# Mutational analysis of a nanobody designed against an HxlR family regulator

The target was an HxlR family transcriptional regulator from bacterial candidate phyla. Its binding site was mostly helical, with contributions from a strand and a loop.

Target sequence: MKKNKCPLQEFCNELGGKWNLVILWHLTEEQTGFNDLKKTIGPISAKVLSEKLKSLKKNRLITRKTLRGNPPHVKYELTKKGQSLLPIIKILHDWGDKNL

Starting nanobody sequence: QVQLVESGGGSVQAGGSLRLSCVASGDTSSLKVLGWFRQAPGKEREGVAALTSDQRSTYYADSVKGRFTVSLDNAKNTVYLQMNSLKPEDTALYYCAAVGNSIKPQYLPLLIDYWGQGTQVTVSA

Numbering runs sequentially along each chain and follows no antibody scheme. The site combined hydrophobic side chains (W25, L78, L86) with polar and charged ones (T28, E29, E30, Q83, K90, D94), and the nanobody met it through its CDR3 loop. All structures and effects were computed predictions, with nothing measured in the laboratory. Each design was made from, and compared with, the best so far, termed the working design.

## 1. Y to E at position 107

Binder Y107 lay against target T28, L78, Q83 and L86. When introduced into this binder, glutamate was predicted to impair binding. No reliable pose emerged, but a short, charged side chain was probably a poor substitute for an aromatic ring beside the target's leucines.

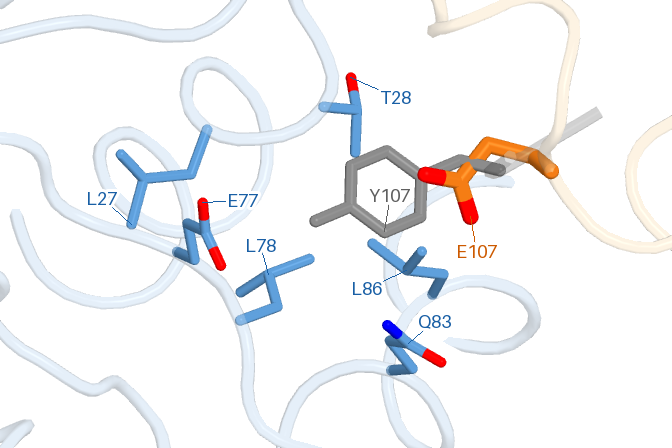
Y to E at position 107, with the old side chain gray, the new one orange and target residues, including T28, L78, Q83 and L86, blue. Dashes in these pictures mark polar contacts in a single prediction; the text goes by what most predictions agree on, which may be fewer bonds.

## 2. I to Y at position 103 and Y to S at position 107

Binder I103 touched target T28, which also bordered the patch covered by binder Y107. In simulations of the complex, this variant was predicted to bind less favorably than the working design. Its contacts were uncertain. Serine may have left the patch uncovered, or the new tyrosine may have crowded T28.

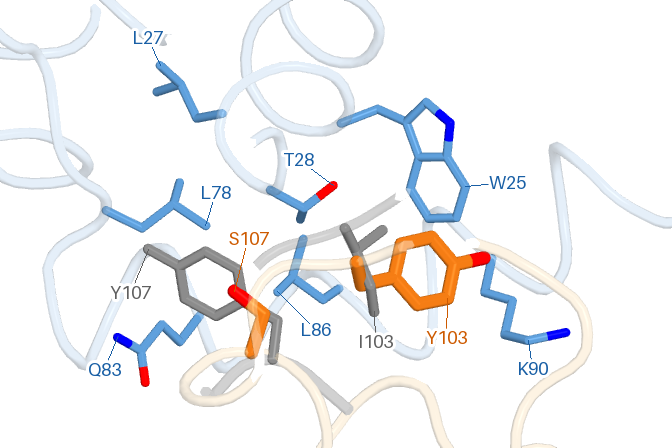
I to Y at position 103 and Y to S at position 107, with target W25, T28, L78 and L86.

## 3. S to G at position 102

Binder S102 only grazed target T28 and E29. From the prediction, the glycine variant seemed to bind less strongly than the working design. It could not be placed reliably, and the marginal contacts of serine did not explain the loss. Glycine may have made the loop too flexible.

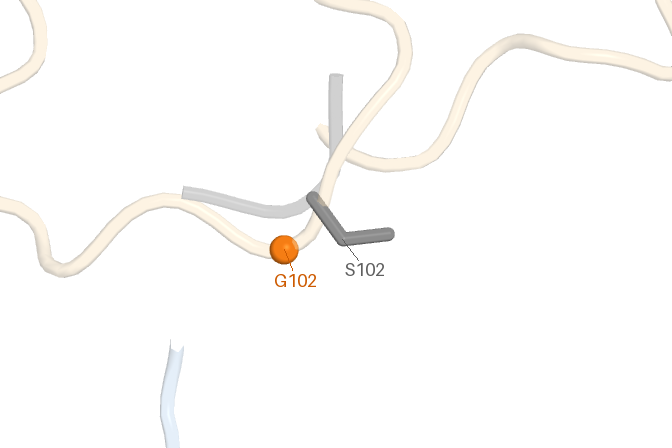
S to G at position 102, with no target residue close enough to be drawn.

## 4. L to Y at position 111

Binder L111 sat among target W25, T28, L86 and K90. Following mutation to tyrosine, the modelled complex showed impaired binding. No dependable arrangement was found. The space between these target residues may have been too confined for a rigid ring with a polar tip.

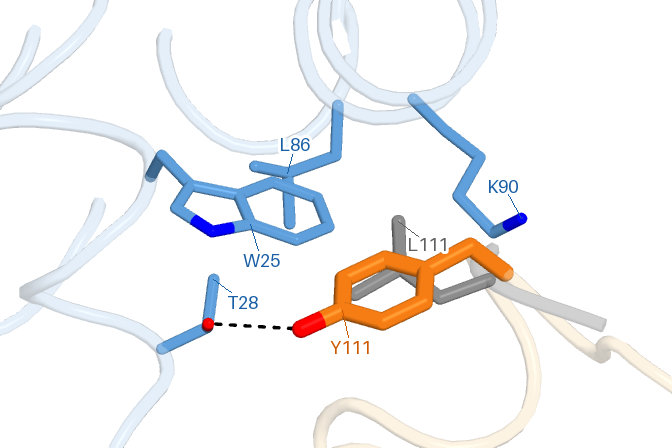
L to Y at position 111, with target W25, T28, L86 and K90.

## 5. S to P at position 102 and Y to F at position 107

Binder S102 brushed target T28 and E29, while binder Y107 covered the patch around target L78. Together, the mutations were predicted to impair binding. The new contacts were unresolved. Proline's backbone constraint or the loss of the tyrosine hydroxyl could have been responsible.

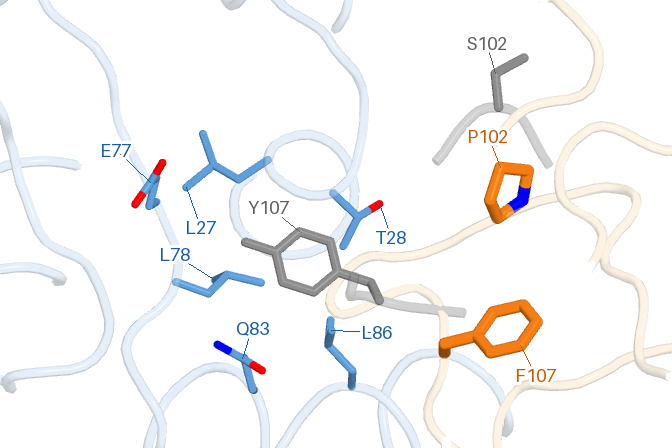
S to P at position 102 and Y to F at position 107, laid onto the earlier design's pose, with target T28, L78, Q83 and L86.

## 6. Y to W at position 107 and L to Y at position 111

Binder Y107 and L111 both contacted target T28 and L86. In simulations, the variant's computed binding was less favorable than that of the working design. Its placement was unclear, though enlarging both side chains plausibly caused crowding. Tyrosine at 111 had already been unfavorable alone, so the effect of tryptophan remained unknown.

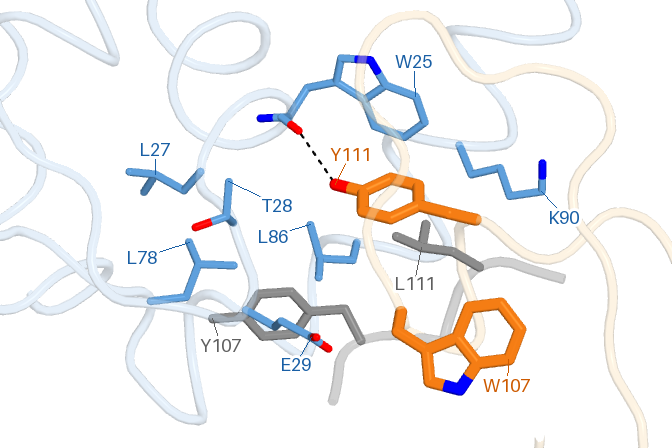
Y to W at position 107 and L to Y at position 111, with target W25, T28, L78, L86 and K90.

## 7. N to S at position 101 and Y to H at position 107

Binder N101 rested on target W25, and binder Y107 spanned target T28, L78, Q83 and L86. As modelled, the variant appeared to bind less strongly than the working design. No trustworthy contacts could be assigned. Both replacements were smaller, so either may have reduced packing.

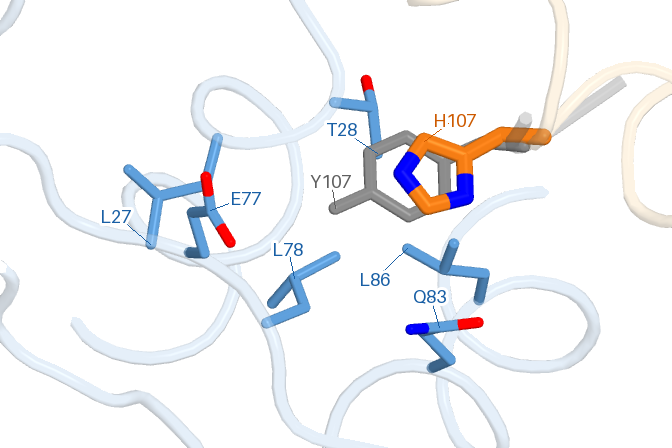
Y to H at position 107, with target T28, L78, Q83 and L86.

## 8. N to H at position 101 and L to W at position 110

Binder N101 contacted target W25, while binder L110 lay against target Q83 and L86. Following these mutations, the complex showed improved predicted binding, and the variant became the working design.

Binder H101 stayed against W25. Binder W110 kept the leucine's contacts, reached target P87 and formed a hydrogen bond to Q83. The broad indole probably covered more of this helical surface, although the histidine ring may also have suited W25. Neither mutation was tested alone.

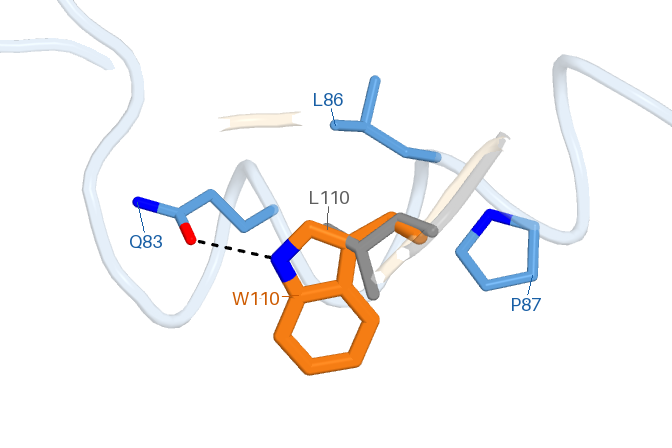
L to W at position 110, with target Q83, L86 and P87.

## 9. I to Y at position 103 and L to I at position 111

Binder I103 rested on target T28, and binder L111 touched target W25, T28, L86 and K90. When introduced into the new working design, the pair was predicted to impair binding severely. No reliable pose remained. Added bulk at 103 or altered branching at 111 could have disturbed packing around T28, and this design alone could not distinguish them.

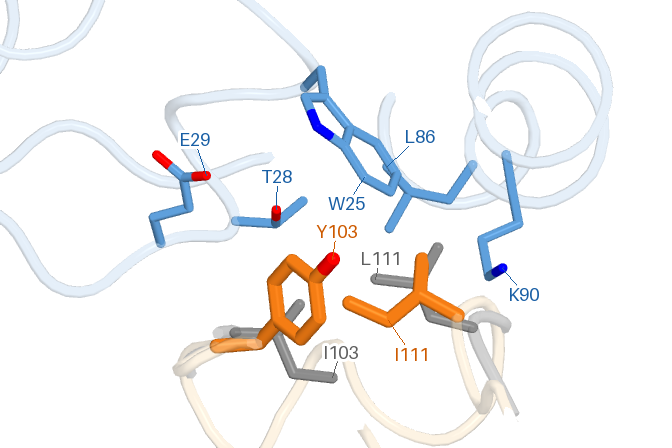
I to Y at position 103 and L to I at position 111, with target W25, T28, E29, L86 and K90.

## 10. S to N at position 57 and Y to H at position 107

In the working design, binder S57 in CDR2 formed a hydrogen bond to target E30. Binder Y107 supplemented its packing with a hydrogen bond to the backbone of target L78. From simulations, the variant was expected to bind less favorably than the working design. Its geometry was uncertain, but either bond may have been disrupted, since histidine has less reach than tyrosine and asparagine is larger than serine.

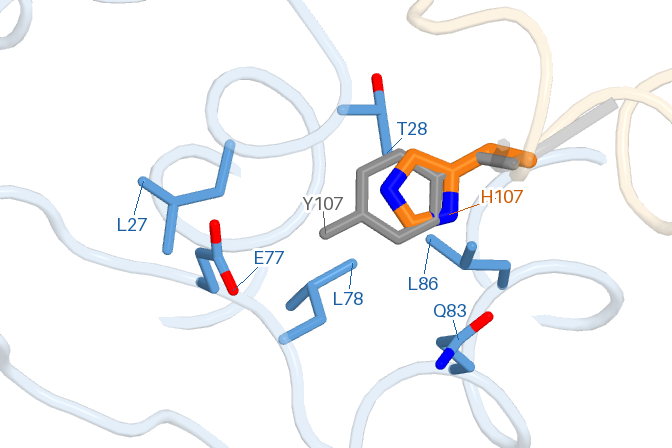
Y to H at position 107, with target T28, E77, L78, Q83 and L86.

## 11. S to I at position 102 and Y to F at position 107

Binder S102 made marginal contact with target E29, while binder Y107 filled its patch and bonded to the target L78 backbone. The variant seemed, by prediction, to bind far less strongly than the working design. The new interface was unresolved. Phenylalanine lacks the hydroxyl needed for that bond, a plausible cause, but isoleucine may also have distorted the loop.

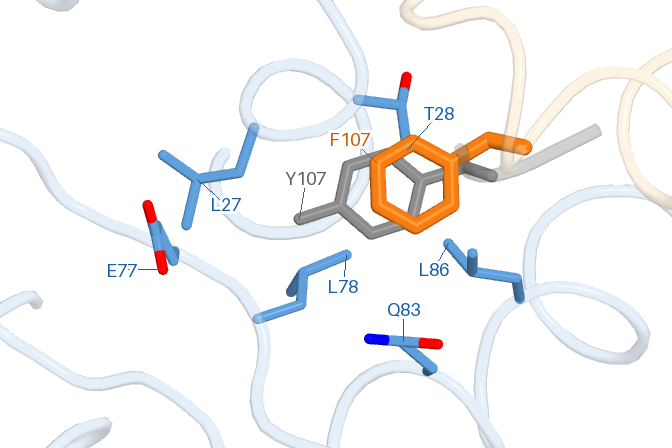
Y to F at position 107, with target T28, L78, Q83 and L86.

## 12. L to I at position 111

Binder L111 was nestled among target W25, T28, L86 and K90. Following mutation to isoleucine alone, the modelled complex showed improved binding, and the mutation was carried forward.

I111 touched the same residues, so the contacts did not explain the gain. Branching nearer the backbone may have fitted a space too tight for tyrosine. Design 9 differed from this variant only by tyrosine at 103, which implicated that mutation in the earlier large loss.

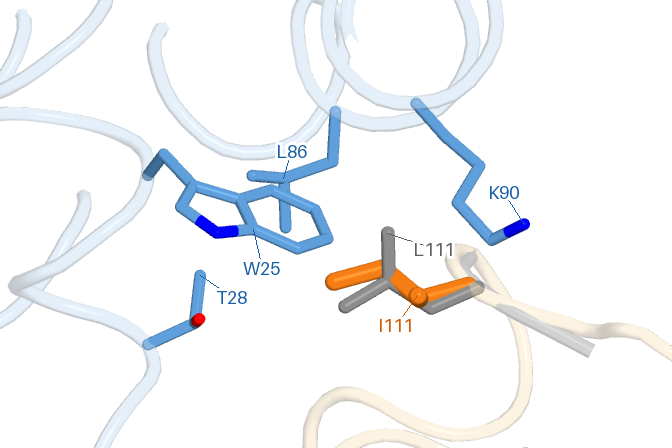
L to I at position 111, with target W25, T28, L86 and K90.

## 13. K to N at position 104 and W to S at position 110

Binder K104 lay along target T28, E29 and E30, with a backbone-to-backbone hydrogen bond to T28. Binder W110 now touched only target L86 and P87. When introduced together, the mutations were predicted to impair binding greatly. The variant could not be positioned with confidence. It gave up both a positive charge beside the target's glutamates and a large hydrophobic surface, either of which may have mattered.

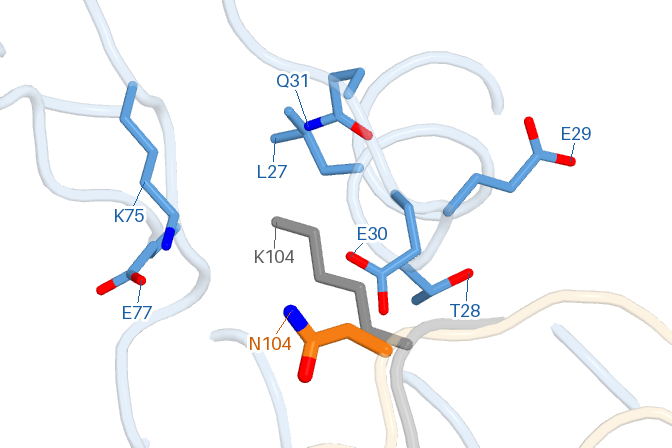
K to N at position 104, with target T28, E29 and E30.

## 14. P to V at position 109 and I to L at position 112

Binder P109 had no consistent contact with the target, and binder I112 only skimmed target K90. In simulations, the variant was predicted to bind more favorably than the working design, which it then replaced.

V109 likewise made no lasting contact, L112 still only skimmed K90, and binder Y107 lost its hydrogen bond to target L78. The contacts therefore did not account for the gain. One or both mutations may have acted through the shape of CDR3.

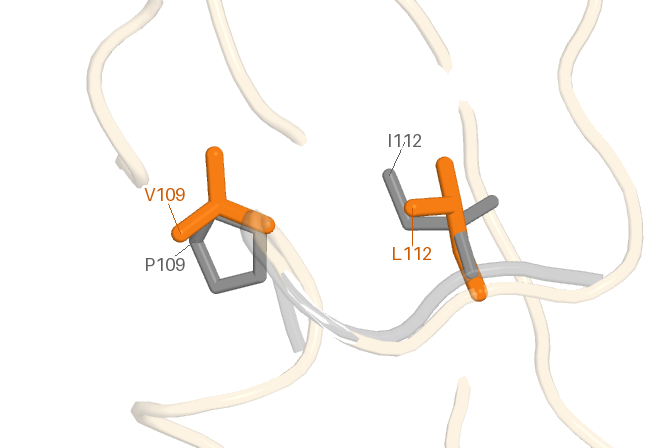
P to V at position 109 and I to L at position 112, with no target residue close enough to be drawn.

## 15. I to S at position 103 and Y to M at position 107

Binder I103 and Y107 both touched target T28, with Y107 extending to target L78, Q83 and L86. As computed, the variant appeared to bind far less strongly than the working design. No dependable pose was obtained. Serine may have offered too little nonpolar surface, and flexible methionine may have been a poor replacement for a flat ring.

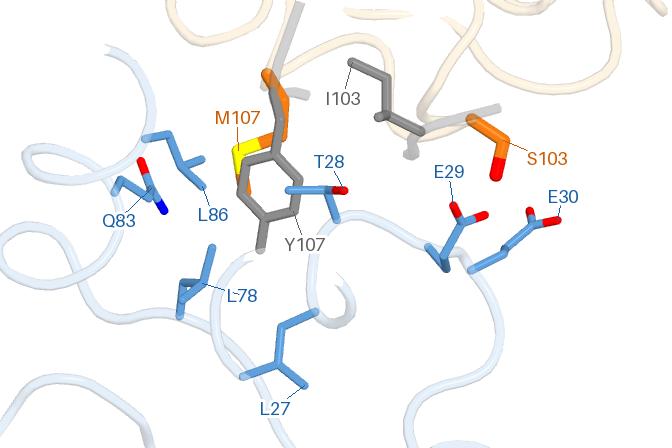
I to S at position 103 and Y to M at position 107, with target T28, L78, Q83 and L86.

## 16. P to S at position 105 and W to F at position 110

Binder P105 made no persistent target contact, whereas binder W110 rested on target L86 and P87. Following the mutations, the complex showed greatly impaired predicted binding. Its contacts could not be established. Removing proline may have loosened the loop, or the smaller ring may have covered the helix less well.

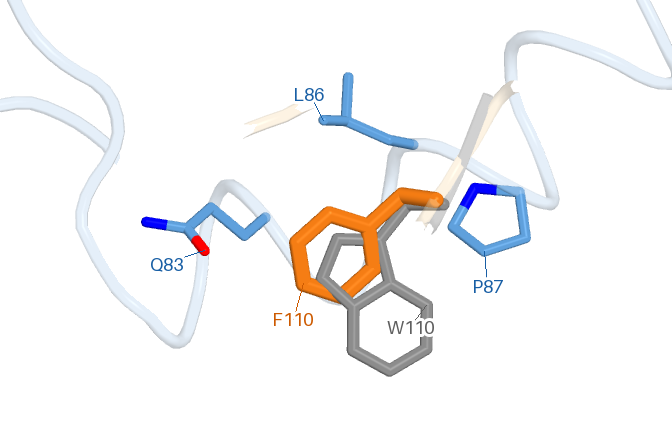
W to F at position 110, with target Q83, L86 and P87.

## Final design and target preferences

Design 14 was the best overall. It carried N to H at position 101, P to V at position 109, L to W at position 110, L to I at position 111 and I to L at position 112. Its predicted binding was far better than that of the starting nanobody, and its interface was modelled with moderate confidence.

Final nanobody sequence: QVQLVESGGGSVQAGGSLRLSCVASGDTSSLKVLGWFRQAPGKEREGVAALTSDQRSTYYADSVKGRFTVSLDNAKNTVYLQMNSLKPEDTALYYCAAVGHSIKPQYLVWILDYWGQGTQVTVSA

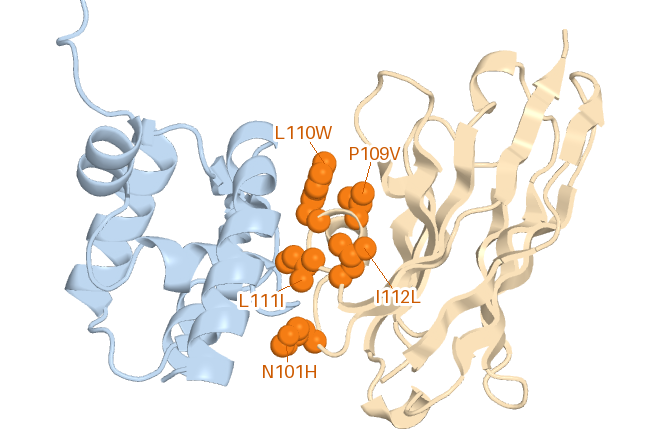
The whole final complex, with the target pale blue, the binder pale orange and side chains that differ from the start as orange spheres.

The predictions favored a CDR3 that covered the surface around target T28 and L86 with aromatic and compact aliphatic side chains. Tyrosine was preferred at binder position 107: every design replacing it fared worse, although only glutamate was tested alone, and its hydrogen bond to target L78 appeared dispensable. Isoleucine suited position 111, between target W25 and L86, and position 103, against T28. Histidine at 101 against target W25 and tryptophan at 110 over target L86 and P87 were favored as a pair.

Binder K104 kept its backbone hydrogen bond to target T28 and lay beside the acidic E29 and E30. Binder D113, which was never varied, formed a salt bridge with target K90 while sitting near the like-charged target D94.

The predictions argued against glutamate at binder position 107, tyrosine at 103 or 111 and glycine at 102. Smaller side chains in place of K104 or W110 were also disfavored, though only in paired mutations. The joint gain from V109 and L112 suggested that residues with little direct contact also mattered, perhaps by shaping the loop.